# Interface edits in a nanobody modelled against a fructose-specific PTS component

## The starting interface

The starting design was a 123-residue nanobody placed against the PTS system fructose-specific IIC component from Nocardioides, possibly a single domain of that protein. All structures and binding outcomes described here were computed, not measured.

Target sequence: MTSSPAPFTTADLVTLDHPGGQDARDVVASLAARLTDAGRVSDAEAFVEAVMVREALESTVLPGGLALPHARSAAVDTLSVAVARLAAPVSFHDDKPDVDVVLLIAAPEEDPSSYLALLAKIAGACVRTSFRTELRGAGSADEAAGLVTGAIGRI

Starting nanobody, numbered sequentially along the chain: QVQLQESGGGLVQAGDSLRLSCAASGRDLEDFAMGWFRQAPGKEREFVAASLFIALYADSVKGRFTISRNNAKNTVYLQMNSLKPEDTAVYYCVAGDNDKLLNILDEKYYSYWGQGTQVTVSS

The predicted pose of the binder on its target:
Amino acid sequence: MTSSPAPFTTADLVTLDHPGGQDARDVVASLAARLTDAGRVSDAEAFVEAVMVREALESTVLPGGLALPHARSAAVDTLSVAVARLAAPVSFHDDKPDVDVVLLIAAPEEDPSSYLALLAKIAGACVRTSFRTELRGAGSADEAAGLVTGAIGRI
Amino acid sequence: QVQLQESGGGLVQAGDSLRLSCAASGRDLEDFAMGWFRQAPGKEREFVAASLFIALYADSVKGRFTISRNNAKNTVYLQMNSLKPEDTAVYYCVAGDNDKLLNILDEKYYSYWGQGTQVTVSS
């Protein structure tokens, strides 16, 4: 058995009762800072900008108040997911529901197939009502990280 | 309970554009992931694109192909630009129930399939 790659998410990348912010950029910047502190991202501002450019091209807001902001960027060292459950919902887009759950995907540029596989697994989980209910009901950051890791499985 | 009918295939030259359509009947598209798979002669079927609340693309088509949907017409589209001979294939429209999709890239999670439409790209 070879050593496993770094986990896509951990409790350190999950923020329950996140205070939110004025807009999507505030939430994304907060999660990118956690990714940077964990050594997953080398340039938080460059990564946040890549995410916001991608979000402007096509909203990632799902009916039911979940968003999946994401980007592939040279600023990312390790394929990772950061999670926030927001205490106050935030508007990501005027024509979409306010968001109270955010899963931010950070992907390095050099492995597009793993990025596609991760994004596909998480997007599929997000459309399942049971996954959204369990994530909103998680009692700890470890539990939420486990739900996300379970939904991804092996890539 | 869902029926899918592709149209818009044909013979084109390399560099041309083509737009595929897939009309759905039986149920509204909002309950489904909609997508496209393709099968070239002598090859296995492969994922091309899927539309959920976001769009996903195989690397071989990203930047050239765009999936979109019109829920009022119950129709999904695949806009194919800058076509190459290696895009020659039968293209299948697919639909999968949102509650059953464990992996959007895997054909086994799509319960409904169209008959396919041929796209041929000559050099």

The binder lay mainly along the target helix bearing Leu116 to Val127. From CDR2, Leu52 and Leu56 rested on this helix, while Phe53 and Ile54 spanned it and the target loop around Thr60. From CDR3, Asn98, Asn103, Ile104 and Leu105 also met the helix, and Leu101 made a backbone hydrogen bond to target Arg128.

Each design was built from, and compared with, the best so far, called the working design. Edited residues always belong to the binder, and their contact partners to the target.

## CDR2 and CDR3 along the helix and loops

The first design combined Phe53 to Tyr with Leu101 to Gln. Phe53 had packed against Thr60, Leu62, Leu68, Ala123, Cys126 and Val127, and Leu101 had bonded to Arg128. This binder was predicted to underperform the starting design. Tyr53 met only Leu62, Pro63 and Val127, and Gln101 leaned on Arg128 without the hydrogen bond. Added polarity at either site may have been responsible.

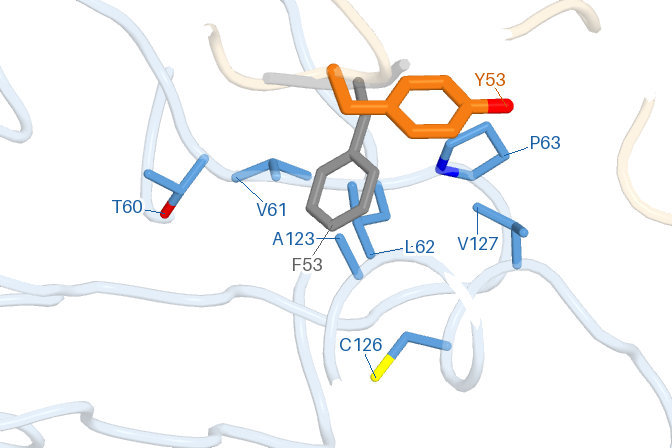
Phe53 to Tyr near target Leu62, Pro63 and Val127, with the old side chain gray, the new one orange and target residues blue. These views use one predicted model apiece and draw its polar contacts as dashes; the text follows the consensus of the predictions, so the two can differ.

Next came Tyr57 to Asp and Asp59 to Met. Tyr57 had grazed Leu116, and Asp59 had rested on Pro112. The modelled complex was likely far looser than the starting one, and no reliable pose emerged. Moving a negative charge toward the nonpolar Leu116 was one possible cause.

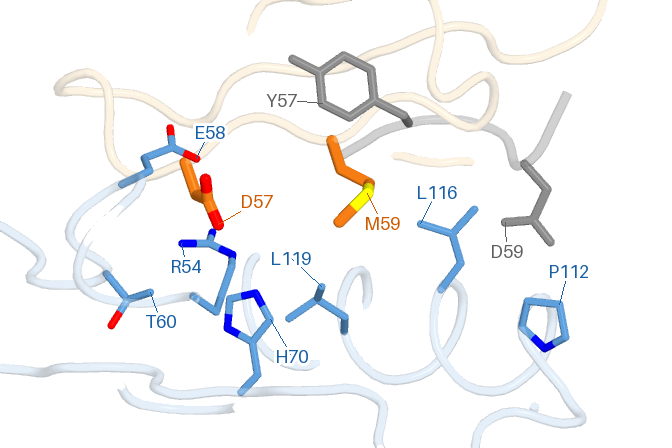
Tyr57 to Asp and Asp59 to Met, overlaid on the earlier pose near target Pro112 and Leu116.

In CDR3, Leu102 to Phe was paired with Ile104 to Thr. Leu102 had brushed Lys121 and Arg128, while Ile104 had covered Ala120, Ala123 and Gly124. Predicted binding came out much weaker, and the binder could not be placed with confidence. A hydroxyl may have suited this nonpolar patch poorly, or the new ring may have been too bulky.

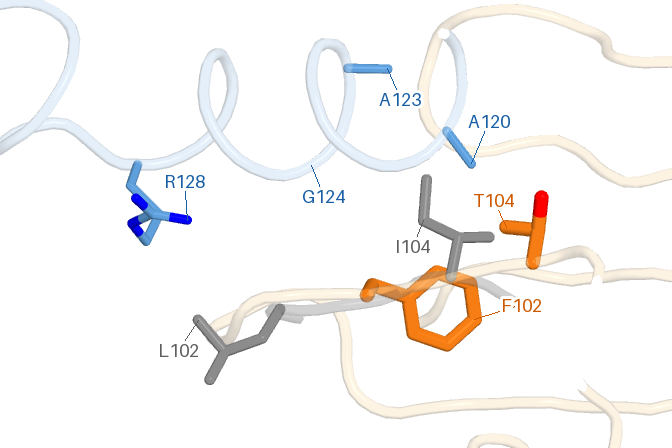
Leu102 to Phe and Ile104 to Thr, with target Ala120, Ala123, Gly124 and Arg128.

## The Arg128 and Thr129 edge

Asp99 to Glu was then tried with Ile104 to Val. Asp99 had only skimmed Val127, Arg128 and Thr129, and Ile104 still lay over Ala120, Ala123 and Gly124. Predicted binding improved, and this became the working design. Glu99 packed against Arg128 and Thr129 and hydrogen-bonded to both the backbone and side chain of Thr129, probably because its extra methylene extended its reach. Val104 stayed nonpolar but retained only Ala120.

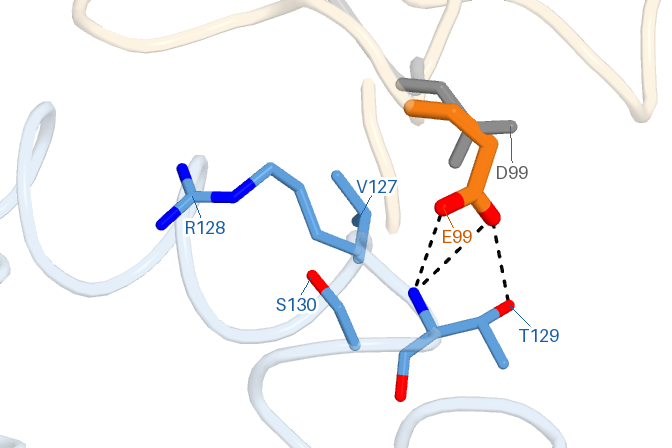
Asp99 to Glu beside target Arg128 and Thr129.

The following design carried Phe53 to His and Leu101 to Val, at the ring between helix and loop and the residue bonded to Arg128. After these edits, the binder was expected to bind far more loosely. His53 met only Pro63, and Val101 just grazed Gly124 and Arg128. Although binder Leu102 gained Arg128, Ile54 lost Leu119 and Glu99 stopped packing on Thr129, suggesting that both loops had shifted.

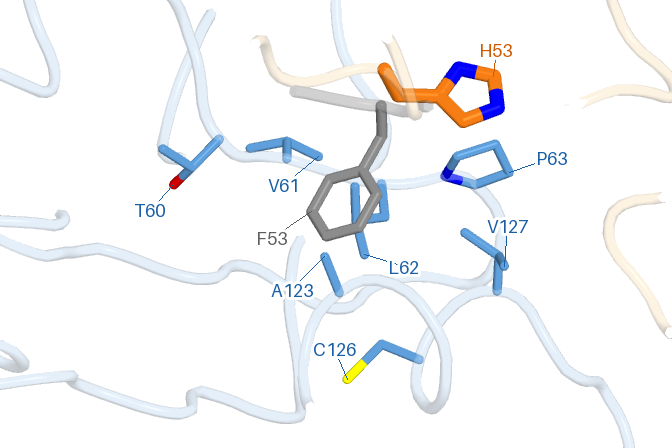
Phe53 to His near target Leu62, Pro63 and Val127.

## The Glu58 loop and the helix face

Ala55 to Thr was combined with Leu105 to Ser. Ala55 had made glancing contact with Glu58, and Leu105 had packed on Leu116, Ala117 and Ala120. In the prediction, these edits seemed to favor complex formation, and both were carried forward. Thr55 packed on Glu58 and hydrogen-bonded to it through backbone and side chain, which alanine's methyl could not match. Ser105 scarcely reached Ala120, but binder framework Phe47 now met Leu116 and Val104 formed a backbone-to-backbone hydrogen bond with Ala120. The smaller serine may have allowed a closer approach, although Glu99 lost its packing on Arg128.

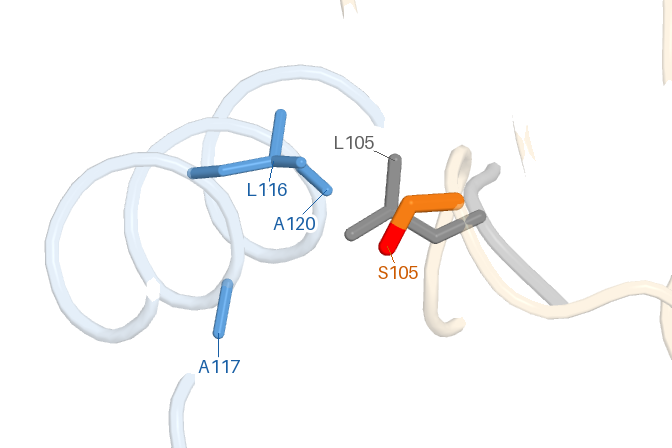
Leu105 to Ser facing target Leu116, Ala117 and Ala120.

The next edits were Leu56 to Ile and Asn103 to Asp. Leu56 had covered Leu116, Leu119 and Ala120, and Asn103 had rested on Lys121. This binder was predicted to outperform the working design and replaced it. Ile56 kept only Leu119, and Asp103 still packed on Lys121. The contacts did not explain the gain, though an acid beside a lysine may have helped electrostatically.

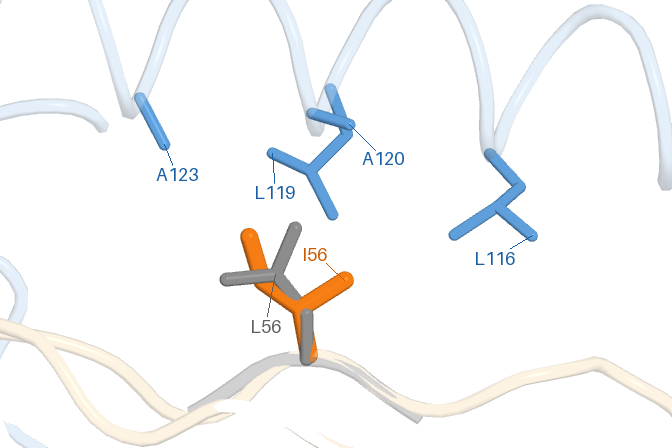
Leu56 to Ile facing target Leu116, Leu119 and Ala120.

Another design took Phe53 to Gly and Leu101 to Gly, at the ring reaching from Thr60 to Val127 and the residue bonded to Arg128. The modelled complex was likely much looser. Gly53 only brushed Val61 and Leu62, and Gly101 brushed Lys121. Binder Ile56 gained Ala120, but Asn98 left Val127, and Thr55 and Glu99 each lost a backbone-mediated hydrogen bond. Two glycines may have made the loops too flexible.

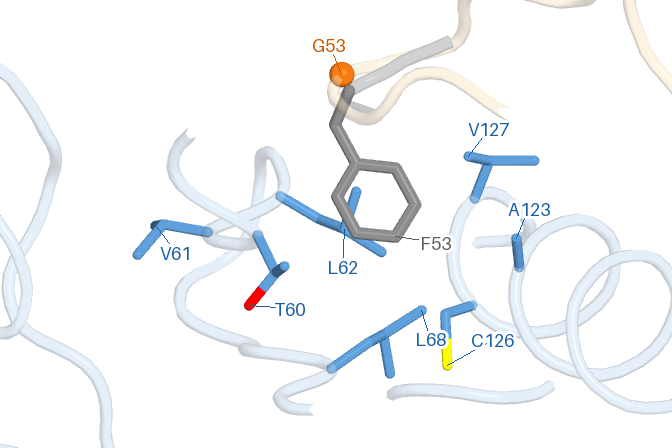
Phe53 to Gly near target Val61, Leu62 and Val127.

Ile56 to Tyr was paired with Asp59 to Glu. Ile56 had packed on Leu119, while Asp59 by now formed a salt bridge with Arg72 besides touching Pro112. Predicted binding came out far weaker, with no dependable pose. Tyrosine may have been too large for the space against the helix, or the longer acid may have fitted poorly.

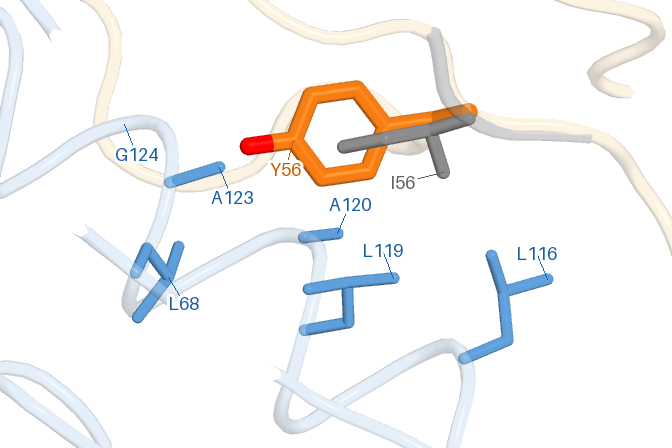
Ile56 to Tyr, overlaid on the earlier pose near target Leu116, Leu119 and Ala120.

Ile56 to Thr was tried with Asn98 to Asp, at residues packing on Leu119 and Val127, respectively. Predicted binding suffered greatly, and the binder's position was uncertain. Both edits put more polar groups against hydrophobic side chains, where shedding water would probably go unrewarded.

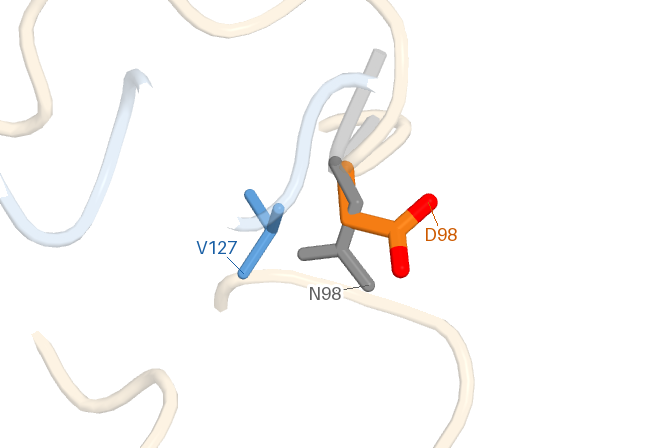
Asn98 to Asp beside target Val127.

Leu52 to Ile came with Ser105 to Leu. Leu52 had packed on Ala123 and Val127, and Ser105 had lightly touched Ala120. The binder was expected to bind about as before, and the working design was kept. Ile52 retained only Ala123. Leu105 regained Leu116 and Ala120, but binder Phe47 lost Leu116, and Asp59 lost Arg72 and Pro112. Gains and losses apparently balanced.

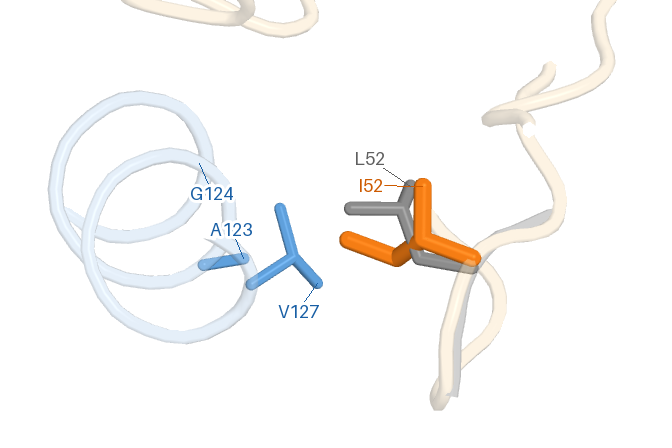
Leu52 to Ile near target Ala123, Gly124 and Val127.

## Position 53 and the helix-facing residues

Phe53 to Asp was combined with Leu102 to Tyr. Phe53 had still bridged helix and loop, and Leu102 had packed on Arg128. In the prediction, the pair seemed to strongly disfavor complex formation. Asp53 met only Pro63, Tyr102 stayed on Arg128, and binder Thr55 lost its backbone hydrogen bond to Glu58. A charge probably suited the largely nonpolar surroundings of position 53 poorly.

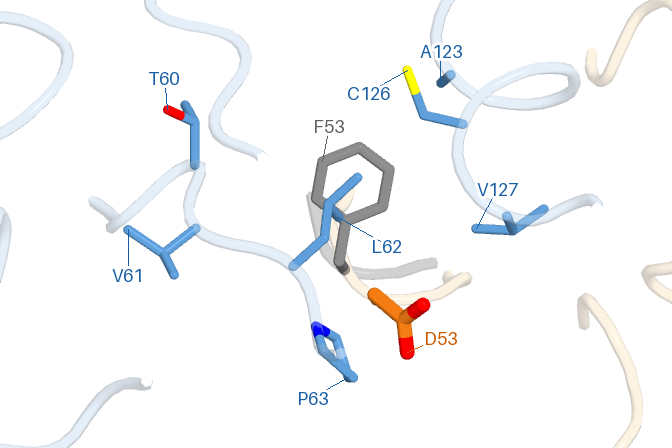
Phe53 to Asp near target Leu62, Pro63 and Val127.

The next design joined Phe53 to Leu with Asp103 to Tyr, at the bridging ring and the acid resting on Lys121. It was predicted to underperform the working design by a wide margin and yielded no trustworthy pose. Leucine preserved hydrophobicity, so its different shape, or the exchange of an acid for a bulky ring beside Lys121, may have been the cause.

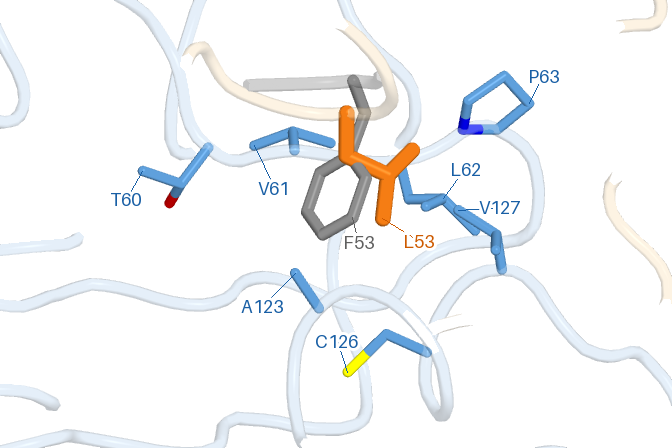
Phe53 to Leu, overlaid on the earlier pose near target Thr60, Leu62 and Val127.

Phe53 to Gly was then paired with Tyr109 to Asp. Phe53 had held its broad contact with helix and loop, whereas CDR3 Tyr109 had no consistent partner. The modelled complex was likely tighter, and this became the working design. Gly53 only skimmed Ser59, Val61 and Leu62, and Asp109 made no steady contact. Binder Ile54 gained Leu62 and Leu101 gained Val127, while Leu102 left Arg128. These neighbors apparently took over surface vacated by the ring. The earlier double-glycine design may therefore have suffered from losing Leu101, although an indirect benefit from Asp109 could not be excluded.

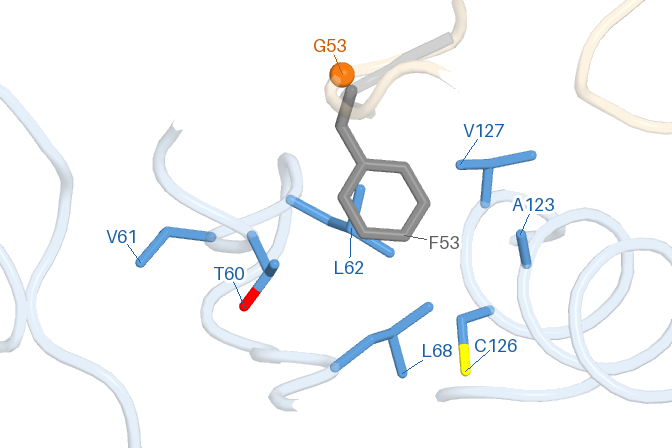
Phe53 to Gly with target Thr60, Val61, Leu62 and Val127.

Ile56 to Thr was also combined with Ser105 to Asp. Ile56 had packed on Leu119, and Ser105 had grazed Leu116 and Ala120. Predicted binding came out much weaker, without a credible pose. Both edits brought more polar groups to the hydrophobic helix face, and either could have been costly.

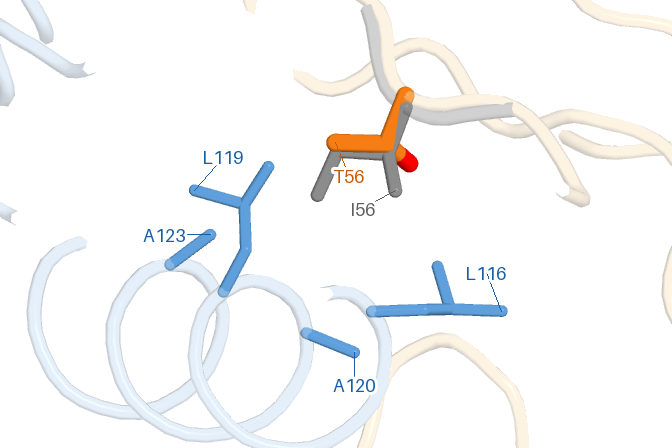
Ile56 to Thr, overlaid on the earlier pose near target Leu116, Leu119 and Ala120.

## The complete interface

The best design overall came from pairing Phe53 to Gly with Tyr109 to Asp, and also carried Thr55, Ile56, Glu99, Asp103, Val104 and Ser105. Its interface was modelled with confidence, and it was predicted to bind far better than the starting design.

Final sequence: QVQLQESGGGLVQAGDSLRLSCAASGRDLEDFAMGWFRQAPGKEREFVAASLGITIYADSVKGRFTISRNNAKNTVYLQMNSLKPEDTAVYYCVAGDNEKLLDVSDEKDYSYWGQGTQVTVSS

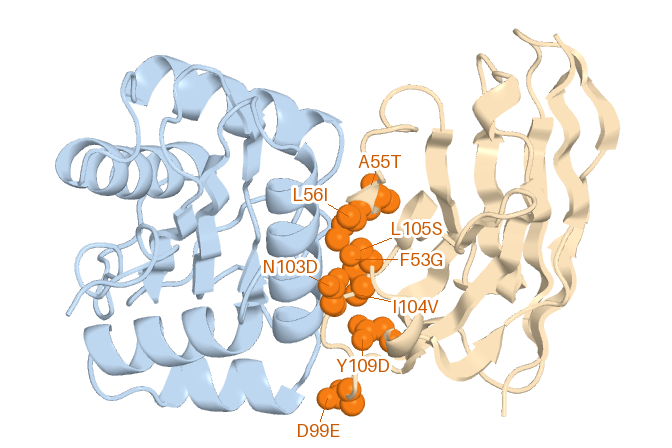
The whole final complex, with the target pale blue, the binder pale orange and side chains that differ from the start as orange spheres.

Because edits came in pairs, no single preference was isolated. The predictions favored nonpolar binder residues along the target helix: Phe47 on Leu116, Leu52 on Ala123 and Val127, Ile56 on Leu119 and Val104 on Ala120. Ile54 covered Thr60 and Leu62, and Leu101 packed on Gly124 and Val127 while bonding to Arg128. Position 53 accommodated Phe, or Gly alongside Leu101 and Asp109, and position 105 accommodated Ser or Leu.

Around this core, they favored polar binder residues matched to target partners: Thr55 with Glu58, Glu99 with Thr129, Asp59 with Arg72 and Asp103 near Lys121. They disfavored designs that replaced Leu101 or Asp59, put Tyr, His, Asp or Leu at 53, added aromatic bulk at 56, 102 or 103, or brought Thr at 56 or 104, or Asp at 57, 98 or 105, toward the hydrophobic helix face.